A nanobody against the UPF0235 protein DDW89_07545: design review

The target was UPF0235 protein DDW89_07545 from Gammaproteobacteria; the sequence modeled may be one domain of it.

Target sequence: MPPDMFYRWDGPDMILALQVQPSARRMGIIGPYGDRLKIAIAAPANKGRANQQLLRWLAEALDLPLQQFELVQGATSRAKRIRIRNAPPLLAQRLRHWDRMP

The site combined two helical stretches, one carrying W57, E60 and A61 and the other P89, L90, Q93, R94 and H97, with I29 on a strand and loop residues R25, R26, M27, A42, D63, W98, R100, M101 and P102. It was therefore mixed: greasy and aromatic surface at W57, A61, W98 and M101, acids at E60 and D63, and bases at R25, R26, R94 and R100.

The binder was a nanobody, numbered sequentially along its chain.

Starting binder: QVQLVESGGGLVQAGGTLKLSCAASGSISNAFTLAWYRQAPGKQRELVASIDKRGFEAYADSVKGRFTISKDNAENTLYLRMNSLKPEDTAVYYCKALLLLSYGSTKYWGQGTQVTVSS

The two are predicted to dock like this:
Amino acid sequence: MPPDMFYRWDGPDMILALQVQPSARRMGIIGPYGDRLKIAIAAPANKGRANQQLLRWLAEALDLPLQQFELVQGATSRAKRIRIRNAPPLLAQRLRHWDRMP
Amino acid sequence: QVQLVESGGGLVQAGGTLKLSCAASGSISNAFTLAWYRQAPGKQRELVASIDKRGFEAYADSVKGRFTISKDNAENTLYLRMNSLKPEDTAVYYCKALLLLSYGSTKYWGQGTQVTVSS
């Protein structure tokens, strides 16, 4: 049985459960936060800026088109869920150790 | 500025082995991700293998068990060892480095090296 994970498959899509820390010095993975991955966001907590920066950072880090990423929960909350549409199957391998990268 | 130059491609018979190298003009030790992609004629470029900053590897299903990605930070070089090559592996192979910085990110691509596997 795999360990608790901040990501799960939903058909062809992948769902990420994230906790955002806004107004950080730099973007990056902080580590596990319950069943979520805590991510630092450099942008202030202004709704559009932090969300946009998060999606762009994820798309760059995972090397997928930004158009595949959708914020599906938590537009005004630090606790967010992101859908990655039609995620490649190897994405789980790439994400498996993200909670251990810092 | 980092420049990436691939080498080690060529013509090989099916079942053979090749080792690709990607020499970087600067340090790649802090790259968030280093990866090999390939593009066959008439097809879209696909991720073959990646290795992240902590050394965790990922492979496409089509190459798992046959290909091995590795890096040598002291030589600023990324490798792809390809065993049990099949004609379906014929493609131009590209290396890529993703660097995440405090105020942005930068991607670097090599120009590619041709791998041709004859039946």

In the starting model, CDR1 residue F32 lay against the target's A61, W98 and M101. From CDR2, R54 covered M101, F56 met H97, A58 touched Q93, and the backbone of Y59 hydrogen-bonded to Q93. From CDR3, L98 and L100 sat on A61, with L100 also reaching W57; K96 paired with D63, K107 with E60 and D63, and S105 hydrogen-bonded to E60. Framework residues Y37 and L47 added a hydrogen bond to D63 and a contact with L90. The complexes and the verdicts on binding were all computed from models, not measured, so whether any candidate truly binds is unknown.

1. The first candidate paired R54S in CDR2 with S102I in CDR3. In the incumbent, here the starting design, R54 lay over the target's M101, while S102 made only a slight contact with M27. The result was a large predicted loss, and the incumbent stayed. The model settled on no trustworthy placement, so no new contacts could be read. Serine is probably too short to cover M101 as arginine did, though S102I may have contributed.

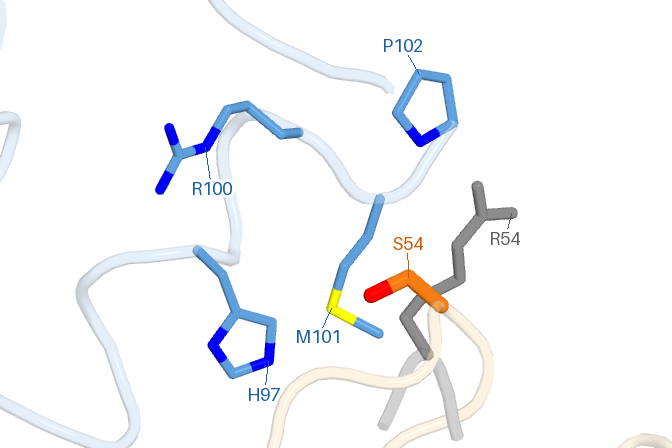
R54S near the target's H97, R100, M101 and P102, with the old side chain gray, the new one orange and the target blue. Only one of the repeated predictions is pictured each time, with dashes for its possible hydrogen bonds; some don't hold up in repeat predictions, and the text doesn't count them.

2. Next came S50K and Y59F, both in CDR2. S50 had grazed the target's R94, and Y59 had hydrogen-bonded to Q93 through its backbone. This candidate took a large predicted loss and was set aside. Its pose was too uncertain to interpret. One plausible cause is that S50K put a positive charge near the positive R94.

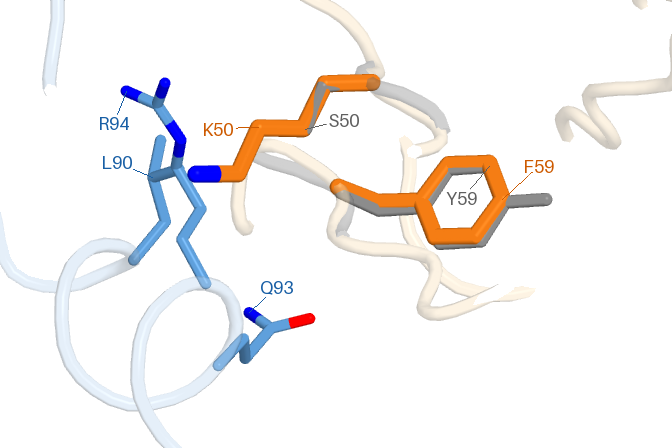
S50K and Y59F laid onto the earlier design's pose, near the target's L90, Q93 and R94.

3. The third candidate carried R54L and S102G, again replacing the arginine over M101 and the serine near M27. There was no predicted change to speak of, and the incumbent was kept. L54 covered the target's R100 as well as M101, and G102 formed a backbone-to-backbone hydrogen bond with M27. L47 also reached R94. Leucine's nonpolar bulk probably made up for the lost arginine at M101.

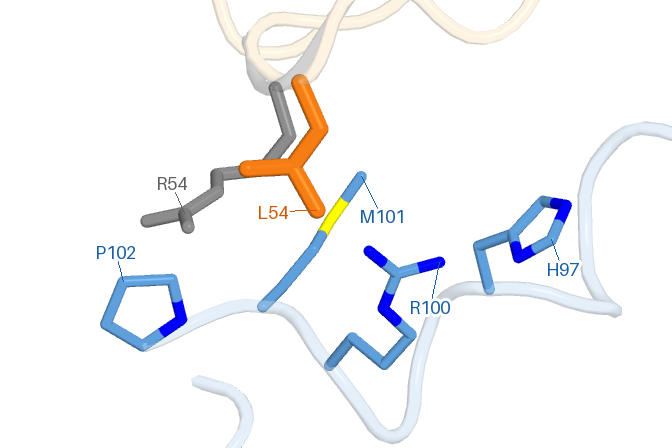
R54L near the target's H97, R100, M101 and P102.

4. F56S in CDR2 and L100G in CDR3 were then combined. F56 had rested on the target's H97, and L100 on W57 and A61. A large predicted loss followed, leaving the incumbent in place. No reliable pose emerged. Both mutations stripped away nonpolar side chains that had covered the target, which likely weakened the interface, but the pair cannot be separated.

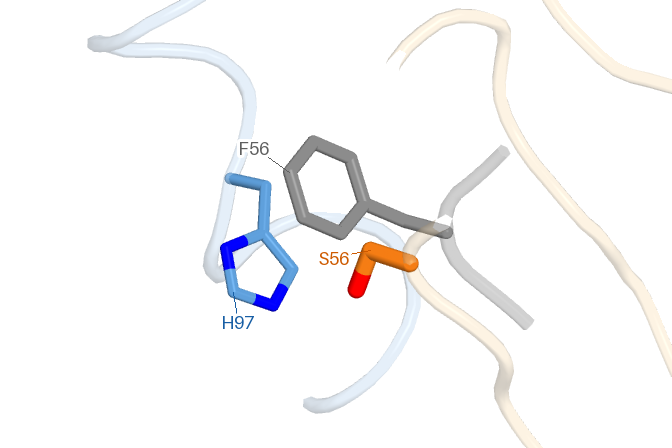
F56S beside the target's H97.

5. This candidate changed two CDR3 lysines, with K96R and K107Y. K96 had formed a salt bridge with the target's D63, and K107 had bridged both E60 and D63. The prediction was again a large loss, and neither mutation was carried forward. The modeled placement could not be trusted. K96R kept its positive charge but K107Y did not, so weaker pairing with the target's acids is a reasonable suspicion.

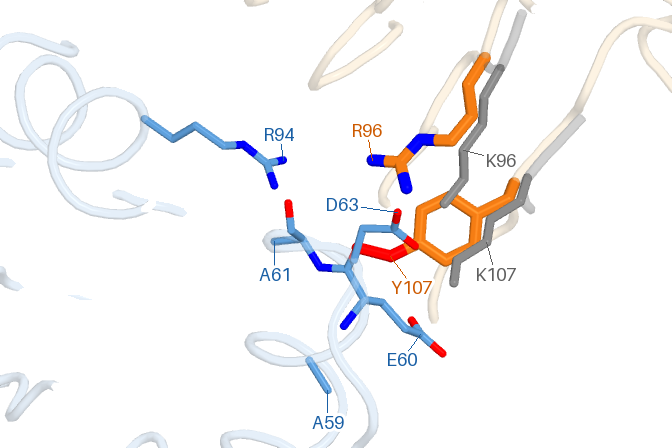
K96R and K107Y near the target's A59, E60, A61, D63 and R94.

6. R54K in CDR2 joined L100M in CDR3. As before, R54 covered the target's M101, and L100 touched W57 and A61. This brought a large predicted gain, so both mutations passed into a new incumbent. K54 still covered M101, M100 kept W57 but not A61, and F32 newly reached I29, while K107 lost its salt bridge with D63. Lysine and methionine are both long and flexible, which may have eased the fit; the pairing does not show which mattered more.

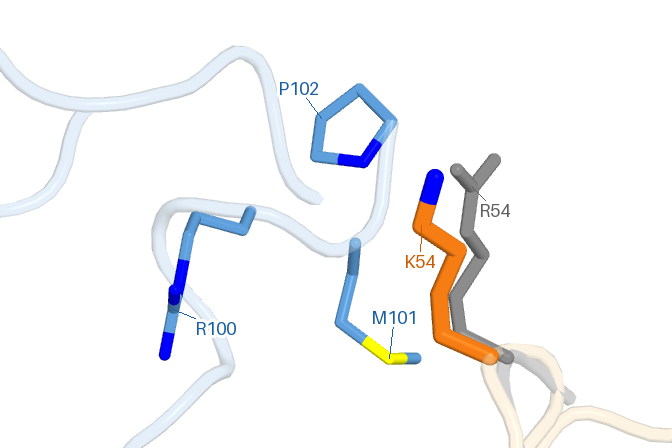
R54K near the target's R100, M101 and P102.

7. On that incumbent, S102G and Y103F altered neighboring CDR3 positions. S102 now shared a backbone-to-backbone hydrogen bond with the target's M27, and Y103 had no steady contact. The outcome was level, with no predicted change, and the incumbent stood. G102 only grazed R26 and M27, F103 settled against R25 and A42, and K107 regained its bridge to D63. The new contacts may have offset the lost hydrogen bond.

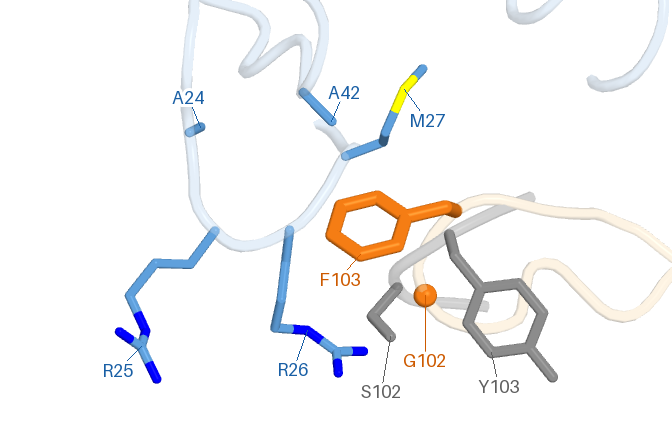
S102G and Y103F near the target's A24, R25, R26, M27 and A42.

8. D52Y in CDR2 was tried with S102G. D52 had touched the target's M101, and S102 still held its backbone bond to M27. Despite a busier contact map, the candidate showed a large predicted loss, and the incumbent remained. Y52 hydrogen-bonded to W98 and to the backbone of R94 and lay on W98 and M101, while G102 just brushed M27. The contacts do not explain the result; losing an acid near the target's basic R94 and R100 is one possibility.

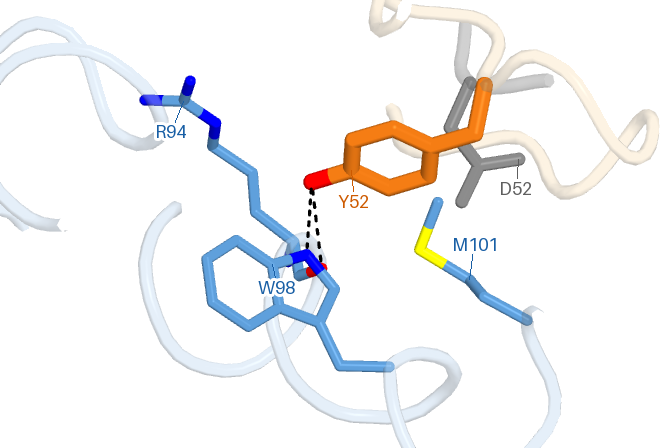
D52Y, in the candidate with S102G, near the target's R94, W98 and M101.

9. The same D52Y then appeared with Y103F. D52 touched M101 as before, and Y103 lacked a steady partner. Again there was a large predicted loss, and nothing was carried forward. Y52 repeated its contacts with R94, W98 and M101, F56 gained R100 and M101, and F103 made only a slight contact with the target's Q53. K107 switched its salt bridge from E60 to D63. The added contacts again fail to account for the loss, while the missing acid remains a possible reason.

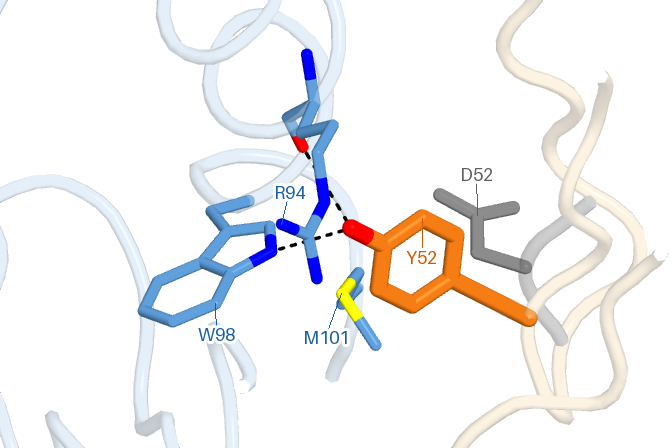
D52Y, in the candidate with Y103F, near the target's R94, W98 and M101.

10. E57P in CDR2 was paired with S102G in CDR3. E57 had only skimmed the target's Q93, and S102 held its backbone bond to M27. The candidate earned a clear predicted gain and became the incumbent, with both mutations retained. P57 still only skimmed Q93, and G102 kept the bond to M27. Since these contacts did not change, they offer no explanation; proline's stiffer backbone may have steadied the loop.

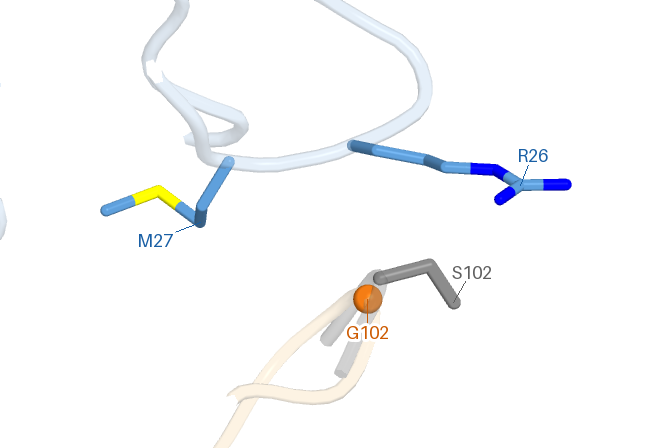
S102G near the target's R26 and M27.

11. L99W and Y103F came next, both in CDR3. L99 had no steady contact with the target, and Y103 only grazed A42. A further predicted gain made this the incumbent, and both mutations were kept. W99 still touched nothing steadily, but F103 lay against R25 and A42, and M100 added E60. Phenylalanine, being less polar than tyrosine, may suit that contact, yet the same contact had brought no gain in candidate 7, so the cause stays open.

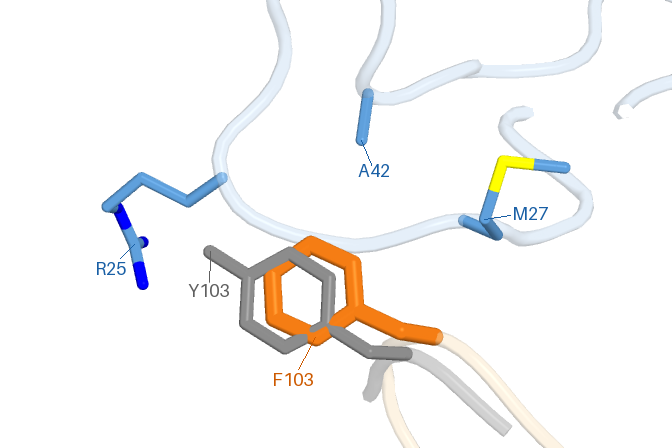
Y103F near the target's R25, M27 and A42.

12. D52Y returned, now with T106S in CDR3. D52 was again on the target's M101, and T106 had no steady contact. The prediction was a loss, though less severe than in the two earlier candidates with D52Y, and the incumbent held. Y52 rested on R94, W98 and M101 and hydrogen-bonded to W98 and R94's backbone, K54 bonded to the backbone of P102, and F32 lost W57. S106 remained without a steady contact. Loss of the acid's charge is still a possible reason.

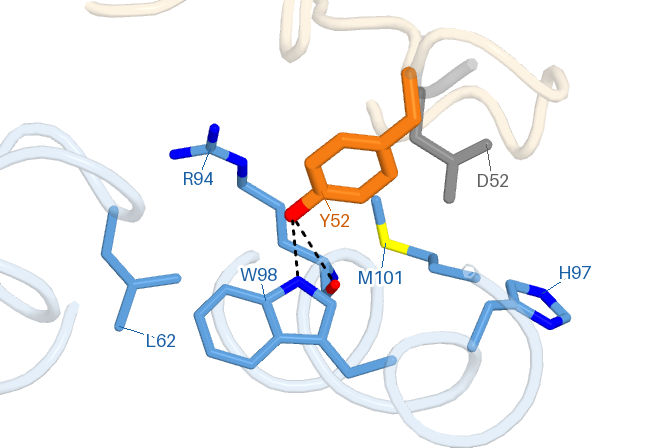
D52Y, in the candidate with T106S, near the target's L62, R94, H97, W98 and M101.

13. F32L in CDR1 was combined with A58E in CDR2. F32 by now touched the target's I29, W57, A61, W98 and M101, and A58 lay against Q93 and R94. A large predicted loss resulted, so the incumbent was unchanged. The model gave no dependable pose. Leucine lacks the aromatic ring that had covered this broad patch, a likely weakness, although A58E could also have done harm.

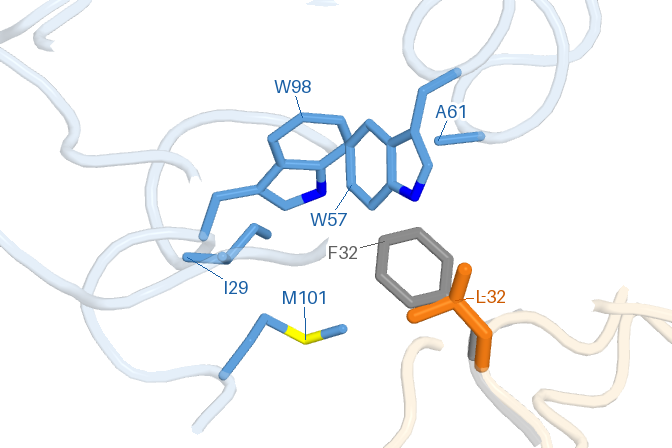
F32L laid onto the earlier design's pose, near the target's I29, W57, A61, W98 and M101.

14. D52L and K53Y changed adjacent CDR2 residues, both of which had touched the target's M101. The candidate suffered a large predicted loss and was dropped. Its placement was too uncertain to show what replaced those contacts. Both mutations removed charge, and the loss of D52's acid fits the earlier results with tyrosine there, but K53Y was not tested separately.

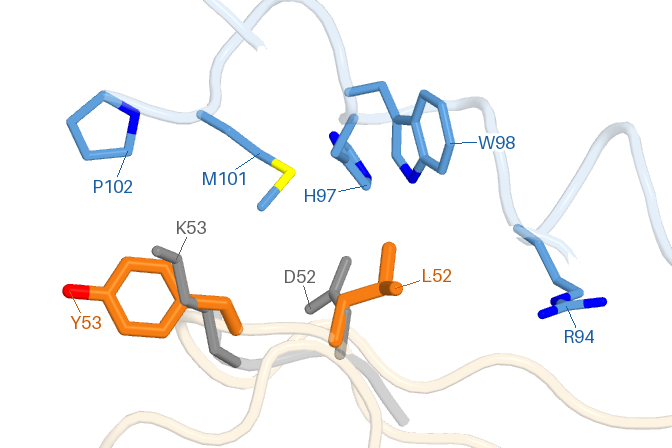
D52L and K53Y near the target's R94, H97, W98, M101 and P102.

15. F32Y in CDR1 was tried with M100F in CDR3. F32 covered the same five target residues as before, and M100 touched W57, E60 and A61. Predicted binding showed a large loss, and the incumbent stayed. Y32 kept only W57 and M101, whereas F100 held all three of M100's contacts. Tyrosine's added hydroxyl may fit poorly against this largely nonpolar patch.

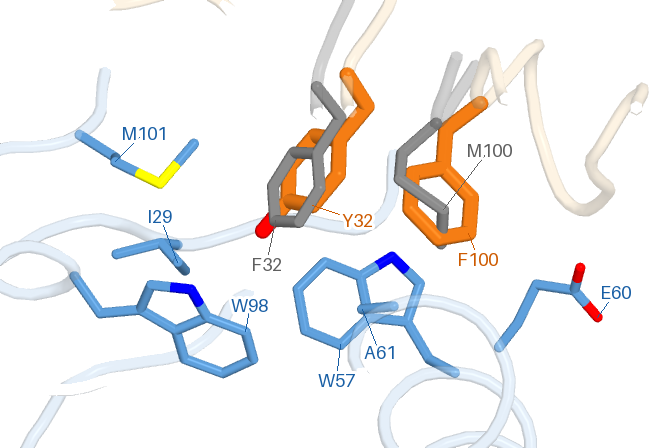
F32Y and M100F near the target's I29, W57, E60, A61, W98 and M101.

16. The last candidate joined Y59R in CDR2 to S105I in CDR3. Y59 made its backbone hydrogen bond to the target's Q93, and S105 hydrogen-bonded to E60. The outcome was a predicted loss, so neither mutation was adopted. R59 kept the backbone bond, while I105 lay against W57, E60 and A61. F32 lost W57 and A61, and M100 lost E60. Isoleucine cannot replace serine's hydrogen bond to the acid, a likely part of the cost.

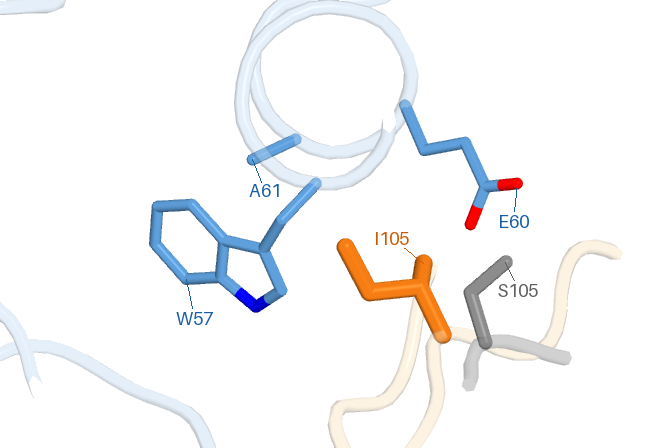
S105I near the target's W57, E60 and A61.

The overall best was thus the incumbent from candidate 11, carrying R54K, E57P, L99W, L100M, S102G and Y103F, with a large predicted gain over the start.

Final binder: QVQLVESGGGLVQAGGTLKLSCAASGSISNAFTLAWYRQAPGKQRELVASIDKKGFPAYADSVKGRFTISKDNAENTLYLRMNSLKPEDTAVYYCKALWMLGFGSTKYWGQGTQVTVSS

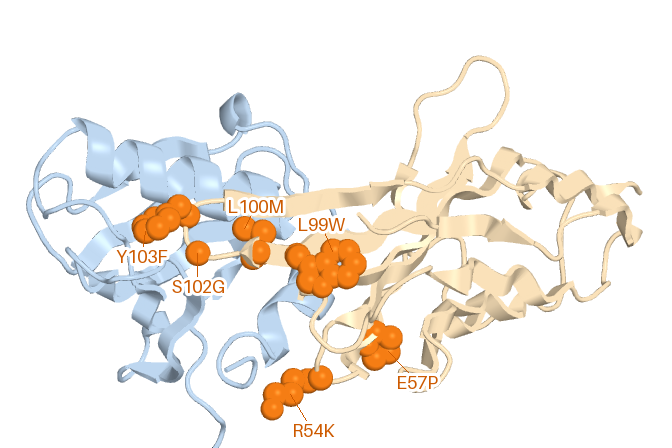
The whole final complex, with the target pale blue, the binder pale orange and the side chains that differ from the start as orange spheres.

The predictions favor a binder that gives this target a broad nonpolar center with polar and charged contacts around it. At position 32, phenylalanine covered I29, W57, A61, W98 and M101; leucine and tyrosine both came with large losses, each alongside another mutation. Position 100 did well with methionine on W57, E60 and A61, while glycine and phenylalanine appeared only in losing pairs. Over M101, position 54 seems to want a long or bulky side chain: lysine was in a winning pair, leucine held level, and serine fell in a losing one.

Position 52 gave the most repeated warning. Keeping aspartate is favored, since tyrosine lost with three different partners and leucine lost with one, even where contacts increased. Serine at 105 suits E60, and K96 suits D63, though neither was tested alone. K107's salt bridges were not among the final model's steady contacts, so its role is less certain. F56 on H97 and A58 beside Q93 and R94 also look worth keeping. Glycine at 102 was tolerated and could hold the backbone bond to M27, while phenylalanine at 103 could reach R25 and A42; neither guaranteed a gain. The benefits of P57 and W99 remain unexplained by contacts. Above all, the predictions advise against judging a mutation by how many contacts it adds.